# Fitting a helical minibinder to an SCP2 domain

The surface this binder covers, on an SCP2 domain-containing protein from Chloroflexota, is mostly helical, with nonpolar side chains set among charged and polar ones. The binder has 79 residues, and the changes fall in its two helices. All structures and binding effects described here are computed, and none has been measured.

Target sequence: MSIPFATPEWVAAFKDAINASAAYREAAKTWEGDFWFIVEPEAGQPDRERKLMYLDLWHGECREAFLAQDESERNPEFRIWAPAKNWRRVINREIDPIKALMTNQLRLKGNFAKIMRSVRAAQELVLCAASVPTQFD

Starting binder: QSEKEELLEELEDLEEQLQLFREILEEVMEEMEEEAEENEEESEEYEEKRYMMEYMMQIYREMKEEYEEFKEEFMEKFQ

Predicted starting complex, target first:
């Protein structure tokens, strides 16, 4: 059974996958930083609202994760945004997450160098997302 | 026209991103050289930096090739 991407259930499953991953825990053991992961509406659906996924990533664990209603609910250190198609390509491992950031297929606001020094953590985070049985649309 | 200005801005953005990437690679290479001089080449920290270097070098090569192609096409079009 697949879970629709960027729903409350999906974010909960993603959090569980992160916290169950020994590989992520090791790769991200020194990471300190929280995120907005934002799914922008597709061009053919401009009336749909953005999906705001908050994740608090700290020392190899995800301490909090939820789908927010607006950006005022948290003020994270990082914001990454892209259309669902680009998130699908990254999660399905069709494009490397660091290359996606370098080519603006994922847009970033935050300290890019900090993320670049955590490439193994970024790879393992993507593997955690890929482990969630996901329905994209 | 504005097409040239937009493409030039994209080219400049790519240059900045490549420069930032190269600076990070140089910093990591210097750290690895210091660890090797201190005979810590077998440490887990050194091995993680080696992995990071190989990974980042692969991405850098791909990005640089794409940048050079974009730059060449821009120069042929707007010479």
């Amino acid at each position: 059974m697949s879970i629709p991407f960027a729903t409350p259930e999906w974010v909960a499953a993603f959090k569980d996958a992160i916290n169950a991953s020994a590989a992520y825990r090791e790769a991200a053991k020194t990471w300190e930083g929280d995120f907005w992961f934002i799914v922008e509406p597709e061009a053919g659906q401009p009336d749909r609202e953005r999906k705001l996924m908050y994740l608090d990533l700290w020392h190899g664990e995800c301490r909090e994760a939820f789908l927010a209603q607006d950006e005022s609910e948290r003020n994270p250190e990082f914001r990454i945004w892209a259309p669902a198609k680009n998130w699908r390509r990254v999660i399905n491992r069709e494009i490397d997450p660091i290359k996606a950031l370098m080519t603006n297929q994922l847009r970033l606001k935050g300290n890019f160098a900090k993320i670049m020094r955590s490439v193994r953590a970024a790879q393992e985070l993507v593997l955690c997302a890929a482990s969630v049985p996901t329905q994209f649309d | 026209q504005s097409e040239k200005e937009e493409l030039l801005e994209e080219l400049e953005d790519l240059e900045e991103q490549l420069q930032l990437f190269r600076e990070i690679l140089e910093e990591v290479m210097e750290e690895m050289e210091e660890e090797a001089e201190e005979n810590e080449e077998e440490s887990e920290e050194y091995e993680e930096k080696r992995y990071m270097m190989e990974y980042m070098m692969q991405i850098y090569r791909e990005m640089k090739e794409e940048y050079e192609e974009f730059k060449e096409e821009f120069m042929e079009k707007f010479q």

The target's site runs from Asp96 to Gln123, so lower numbers belong to the binder. Each step alters the current lead, the best design so far, and is compared with it.

## Step 1: Ile24Val

Ile24Val shortens a nonpolar side chain in helix 1. The starting binder cannot be placed reliably on the target, so its contacts are unknown. Is this a gain, a loss or a wash?

It is a predicted wash. Placement remains uncertain, and the change is dropped.

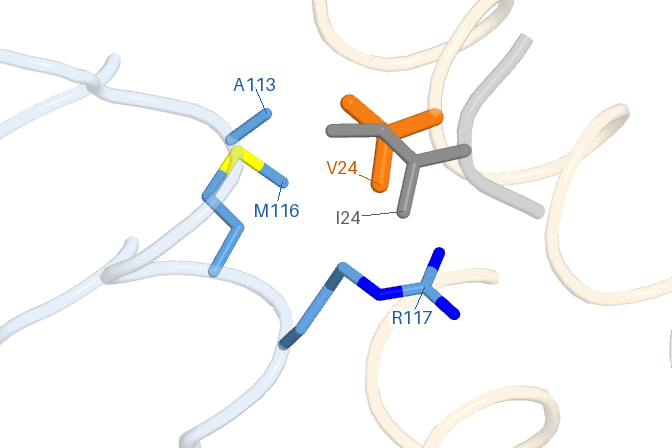
Ile24Val is shown with the old side chain in gray, the new one in orange, and target Ala113, Met116 and Arg117 in blue. Only one of the repeated predictions is pictured each time, with dashes for its possible hydrogen bonds; the description keeps to bonds found in a majority of the models.

## Step 2: Tyr55Val

Tyr55Val removes an aromatic ring and its hydroxyl from helix 2. Should we consider it a downgrade?

Yes, predicted binding falls, and Tyr55 stays. Neither version has a dependable placement to show why.

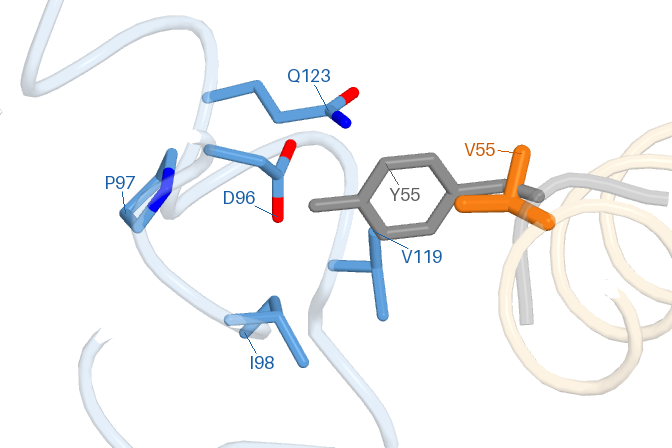
Tyr55Val is shown with target Asp96, Ile98 and Val119.

## Step 3: Glu27His/Tyr51Glu/Glu66Asp

These changes remove an acid from helix 1, add one to helix 2 and shorten another there. How does the variant compare with the current lead?

It is predicted to bind worse and is set aside. No contacts can be assigned, and no single change can be blamed.

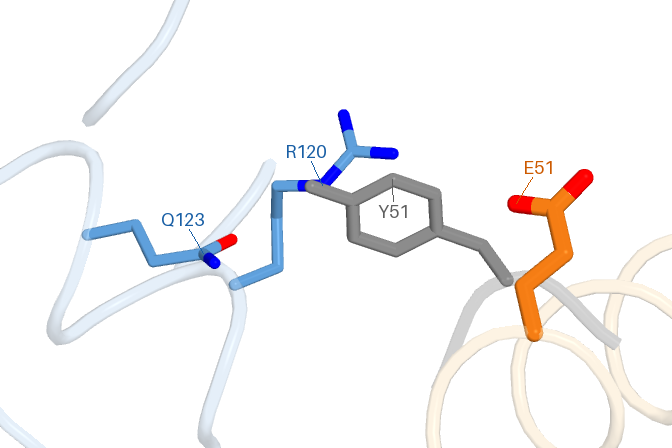
Tyr51Glu is shown with target Arg120 and Gln123.

## Step 4: Glu31Asp/Glu48Tyr/Met63Ser

An acid shortens in helix 1, while helix 2 acquires an aromatic ring and a small polar residue. What does this do to binding?

It weakens predicted binding, for reasons the uncertain structures cannot reveal. None of the changes is kept.

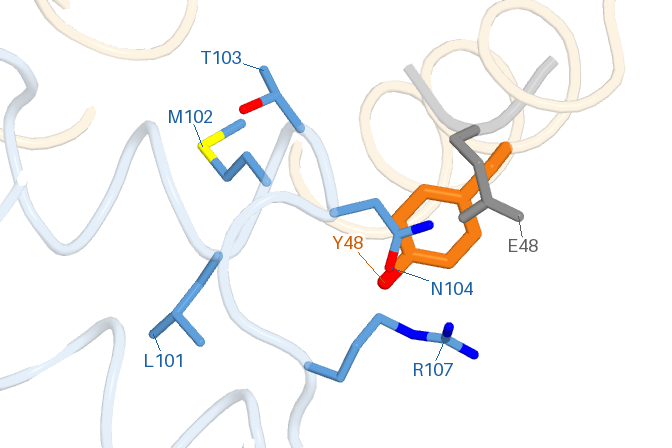
Glu48Tyr is shown with target Met102, Asn104 and Arg107, the old binder overlaid on the new pose.

## Step 5: Glu48Thr

Glu48Thr replaces an acid in helix 2 with a short, neutral, branched residue. Does it enhance binding?

No, it reduces predicted binding, so Glu48 stays. Threonine generally suits helices less well, which may contribute, though there are no trustworthy contacts to consult.

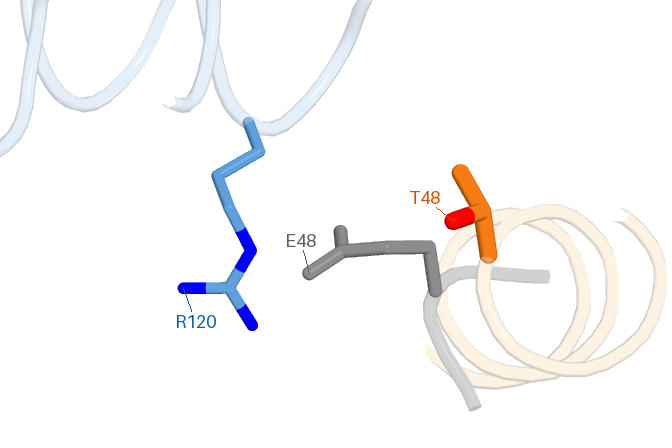
Glu48Thr is shown with target Arg120.

## Step 6: Glu48Trp/Met52Ala/Met63Arg

Helix 2 receives a large ring, a very small side chain and a positive charge. Do they add up to a gain, a loss or a wash?

The prediction is a wash, again without a settled placement. The current lead stands, though individual effects could be cancelling.

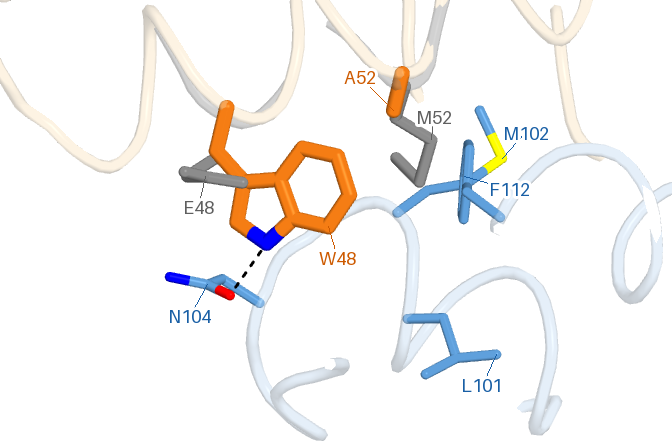
Glu48Trp/Met52Ala is shown with target Leu101, Met102 and Phe112, the old binder overlaid on the new pose.

## Step 7: Glu27Asp

Glu27Asp keeps a negative charge in helix 1 but shortens its reach. Is it a downgrade?

No, it is essentially a lateral move in predicted binding. Contacts remain unknown, and Glu27 stays.

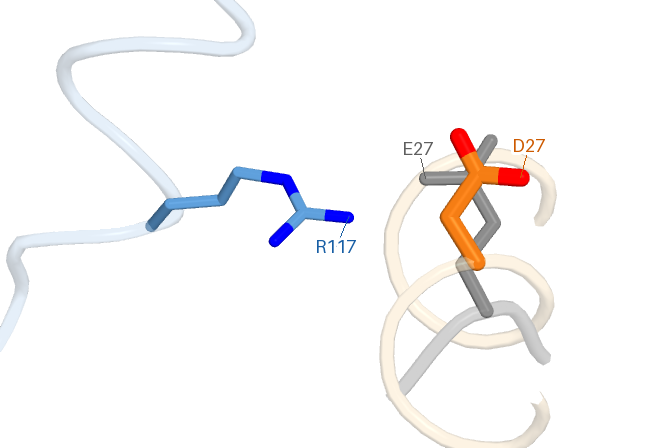
Glu27Asp is shown with target Arg117.

## Step 8: Gln17Gly/Ile24Tyr/Glu66Asn

Helix 1 takes a glycine and a bulky ring, and helix 2 loses a charge. How does this binder compare with the current lead?

It is expected to bind worse and is discarded. Glycine can destabilize a helix, but this step neither isolates it nor yields reliable contacts.

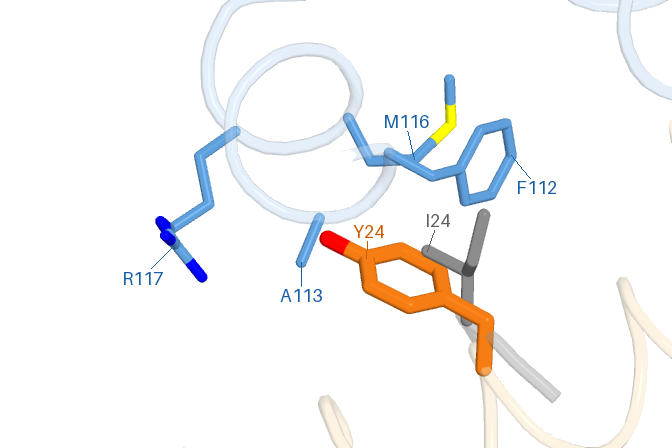
Ile24Tyr is shown with target Phe112, Ala113 and Met116, the old binder overlaid on the new pose.

## Step 9: Phe21Leu

Phe21Leu exchanges a ring in helix 1 for a smaller nonpolar side chain. Does it enhance binding?

Yes, predicted binding improves, and this variant becomes the current lead. The binder now has a credible placement, with Leu21 just grazing target Met102. Leucine may fit where the rigid ring could not, although the ring's own contacts are unknown.

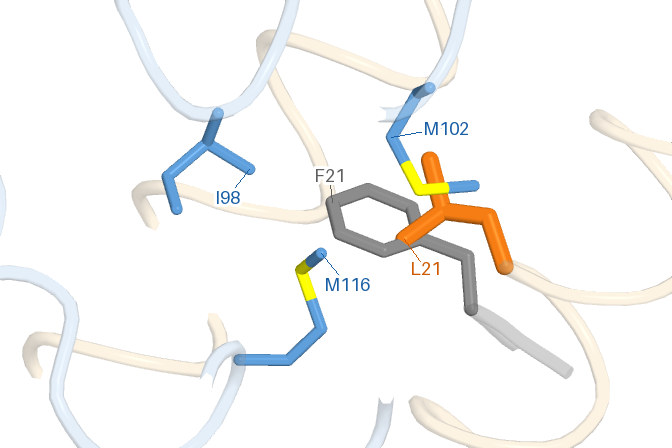
Phe21Leu is shown with target Ile98, Met102 and Met116.

## Step 10: Met52Glu

Met52, in helix 2, rests against target Arg117. What does the negative charge of Met52Glu do to binding?

Nothing notable: predicted binding holds steady, and Met52 stays. Glu52 also rests against Arg117, as binder Val28 now does, but no salt bridge appears. Neighbouring opposite charges do not necessarily pair.

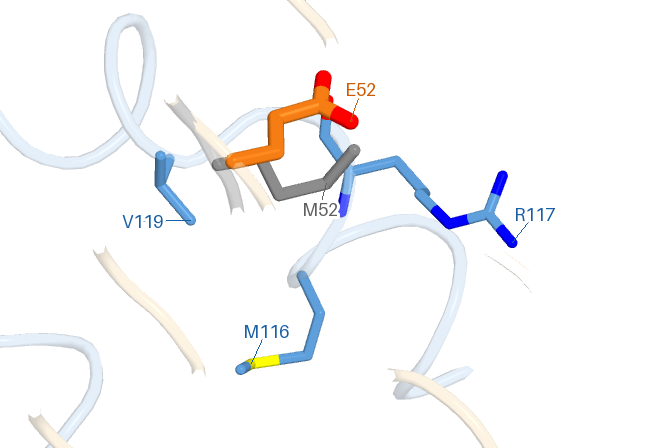
Met52Glu is shown with target Met116, Arg117 and Val119.

## Step 11: Met63Thr

Met63, in helix 2, lies against target Met102 and Thr103. Is shortening it with Met63Thr a gain, a loss or a wash?

It is a large predicted gain and is carried forward. Thr63 only brushes target Lys99, Met102 and Thr103. Elsewhere, binder Leu14 now meets Thr103 and binder Leu18 meets Met102, while binder Ile59 leaves target Ile98.

The long methionine may have been holding helix 1 away from the surface. Serine and arginine at this position came with other changes and with Phe21 still present, so they cannot test that idea.

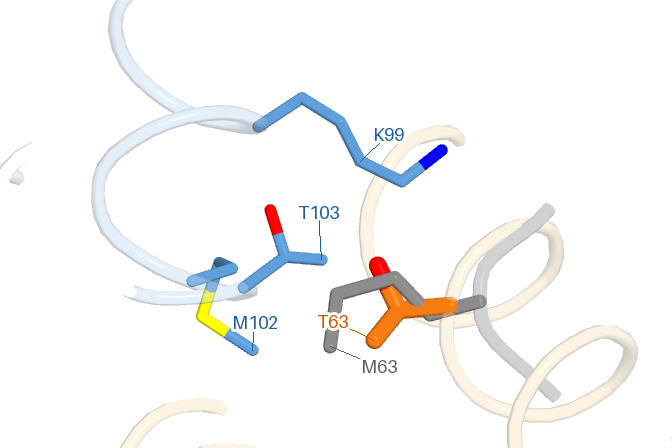
Met63Thr is shown with target Lys99, Met102 and Thr103.

## Step 12: Met52Glu

With Thr63 in place, Met52 still leans on target Arg117. Is Met52Glu a downgrade in this setting?

No, it is predicted to be a sideways move and is not kept. Glu52 skims target Arg117 and Val119, and binder Val28 again reaches Arg117, perhaps making up for the looser contact.

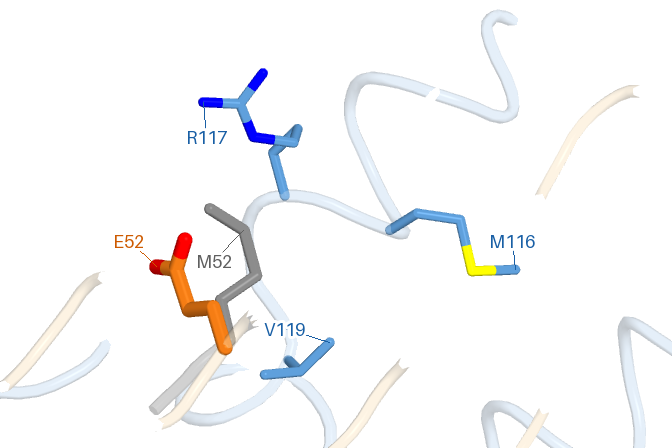
Met52Glu is shown with target Met116, Arg117 and Val119.

## Step 13: Leu20Met/Tyr55Asn/Glu66Lys

Leu20, in helix 1, has no lasting target contact. In helix 2, Tyr55 hydrogen-bonds to target Asp96 and lies against Asp96, Ile98 and Val119, while Glu66 forms a salt bridge with target Lys99. With all three replaced, how does the binder compare?

It is predicted to bind far worse and is rejected. Its placement becomes uncertain again. Asparagine probably cannot cover the ring's patch, and Lys66 may repel Lys99, but these effects cannot be separated.

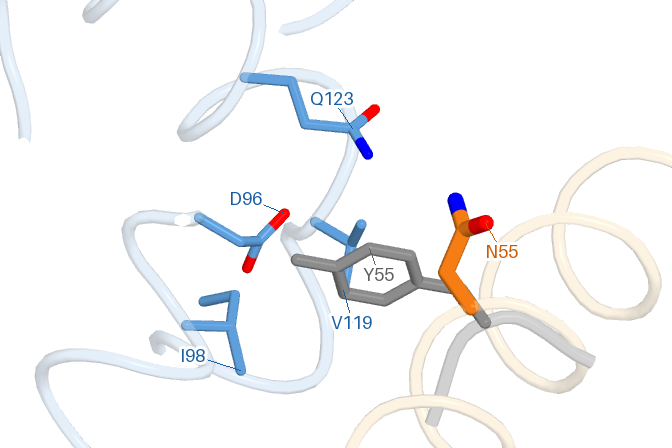
Tyr55Asn is shown with target Asp96, Ile98 and Val119, the variant overlaid on the earlier design's pose.

## Step 14: Tyr51Glu

Tyr51, in helix 2, lies against target Arg120 and hydrogen-bonds to target Gln123. Does Tyr51Glu, which offers the arginine an acid, enhance binding?

No, it sharply reduces predicted binding, and Tyr51 stays. The variant has no reliable placement. The ring's broad surface and its hydroxyl's reach probably provide something that charge cannot replace.

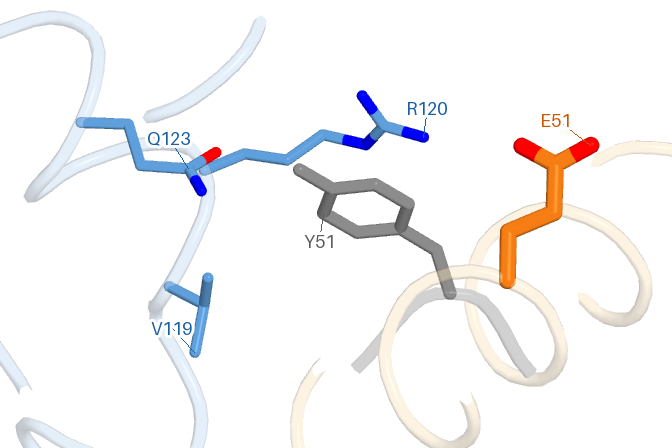
Tyr51Glu is shown with target Val119, Arg120 and Gln123, the variant overlaid on the earlier design's pose.

## Step 15: Gln17Asn

Gln17, in helix 1, touches target Met102 and hydrogen-bonds to Asn104 and the backbone of Leu101. What does Gln17Asn, one carbon shorter, do to binding?

It strengthens predicted binding and joins the current lead. Asn17 keeps the Met102 packing and the Asn104 bond, while its backbone partner becomes Met102. A shorter amide may give up less freedom in making such bonds.

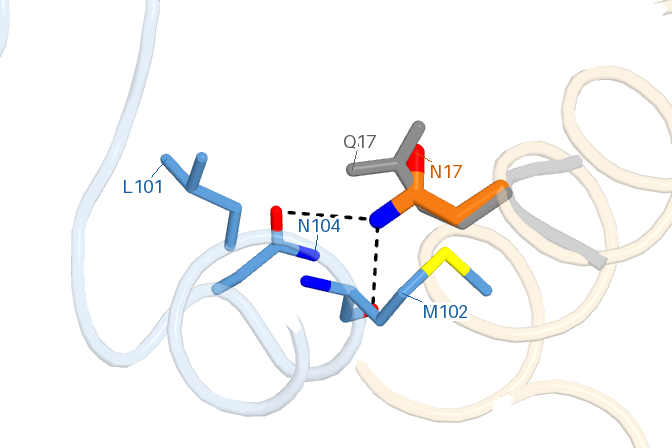
Gln17Asn is shown with target Leu101, Met102 and Asn104.

## Step 16: Glu48Gln

Glu48, in helix 2, sits against target Arg120 and forms a salt bridge with it. Is neutralizing it with Glu48Gln a gain, a loss or a wash?

It is a computed wash, and Glu48 stays. Gln48 has no persistent target contact, while binder Met56 picks up target Val119. The salt bridge may be worth little, or the new packing may offset its loss.

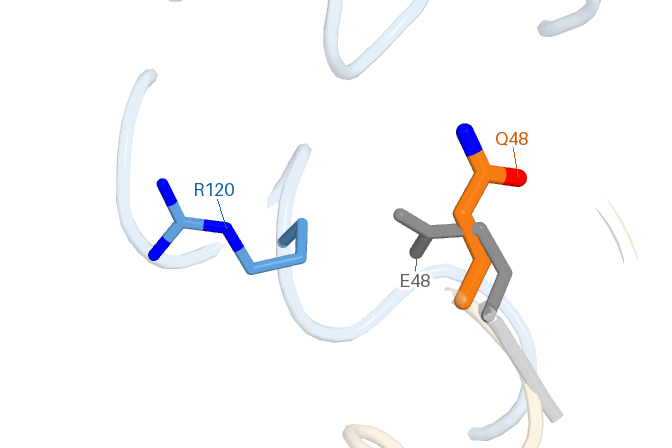
Glu48Gln is shown with target Arg120.

## Step 17: Leu14Met/Ile24Val/Leu25Ile

In helix 1, Leu14 touches target Thr103, Ile24 touches target Phe112, Ala113 and Met116, and Leu25 has no regular target partner. Do these three nonpolar swaps amount to a downgrade?

No, they are a predicted upgrade, and all are kept. Met14 retains Thr103, Val24 retains only Ala113, and Ile25 stays off the target. Binder Leu21 now reaches Phe112 and Met116, and Asn17 adds a bond to the target's Leu101 backbone. In helix 2, Met56 loses target Met116 and Ile59 loses target Met102.

The smaller valine may make room for Leu21, but it was neutral alone in the starting design, so the credit belongs to the group.

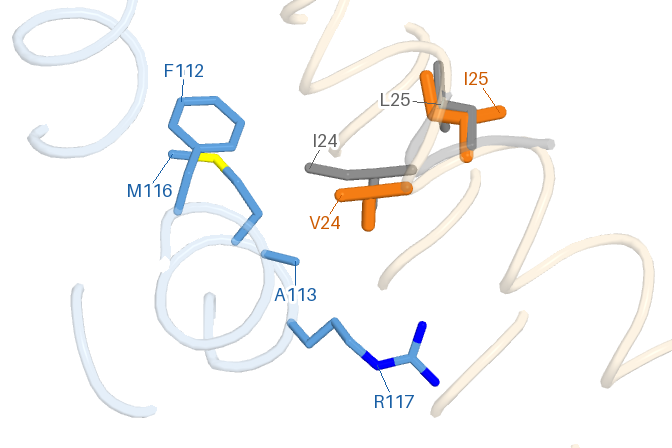
Ile24Val/Leu25Ile is shown with target Phe112, Ala113 and Met116.

## Step 18: Leu21Arg

Leu21, in helix 1, nestles among target Met102, Phe112 and Met116. Following Leu21Arg, how does the binder compare with the current lead?

It is predicted to bind far worse, so Leu21 stays. Arg21 touches Met102 and Phe112 but misses Met116. Binder Met14, Asn17 and Leu20 lose their packing against target Thr103, Met102 and Phe112, respectively. New contacts from binder Asp13 and Asn17 to target Asn104, and from Val24 to Phe112, do not compensate. A charge in this nonpolar patch is probably costly and may shift the helix.

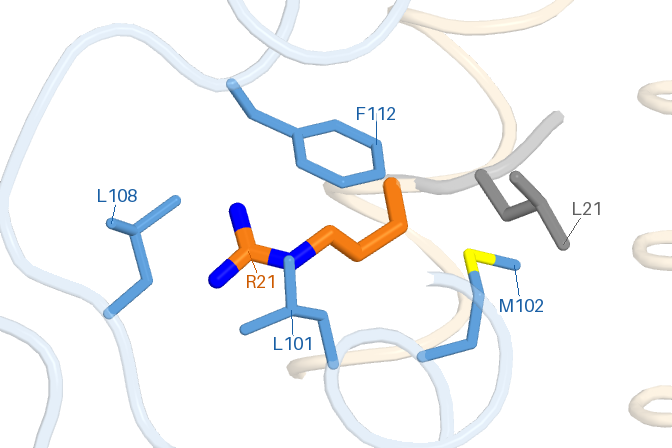
Leu21Arg is shown with target Leu101, Met102 and Phe112, the old binder overlaid on the new pose.

## The resulting design

The best design carries Leu14Met/Gln17Asn/Phe21Leu/Ile24Val/Leu25Ile/Met63Thr. It is predicted to bind far better than the starting binder, and its interface is modelled with confidence.

Final binder: QSEKEELLEELEDMEENLQLLREVIEEVMEEMEEEAEENEEESEEYEEKRYMMEYMMQIYRETKEEYEEFKEEFMEKFQ

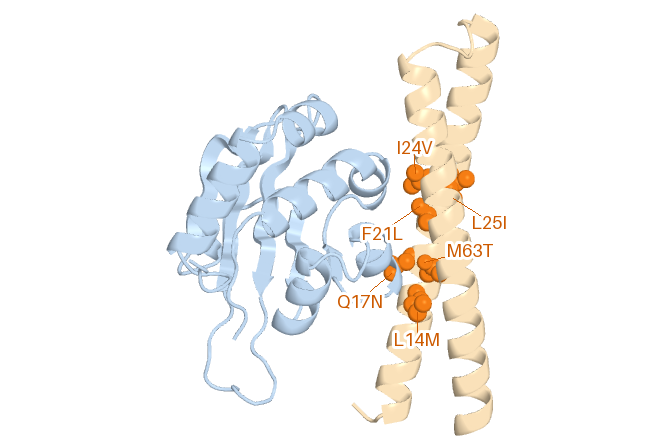
The final complex is shown with the target in pale blue, the binder in pale orange, and side chains that differ from the start as orange spheres.

## What this target wants from a binder

On helix 1, the predictions favor a medium-sized nonpolar side chain at position 21, where leucine meets target Met102, Phe112 and Met116. Binder Met14, Leu18, Leu20 and Val24 extend that packing, though their separate contributions are unresolved. Position 17 does best with a short amide that bonds to the target's backbone and Asn104.

On helix 2, the predictions favor tyrosine at 51, against target Arg120 and Gln123, and compact threonine over methionine at 63. Tyr55 also appears important for covering target Asp96, Ile98 and Val119, since both variants lacking it fare worse.

Binder acids complement the target's positive charges in the model: Glu10 and Asp13 pair with Arg107, Glu31 with Arg117, Glu48 with Arg120, and Glu62 and Glu66 with Lys99. Charge matching has limits, however, as an acid at 52 or glutamine at 48 leaves predicted binding about the same.

The predictions argue against phenylalanine or arginine at 21, methionine at 63, and trading either of these tyrosines for a smaller residue, even one whose charge seems to suit its neighbour.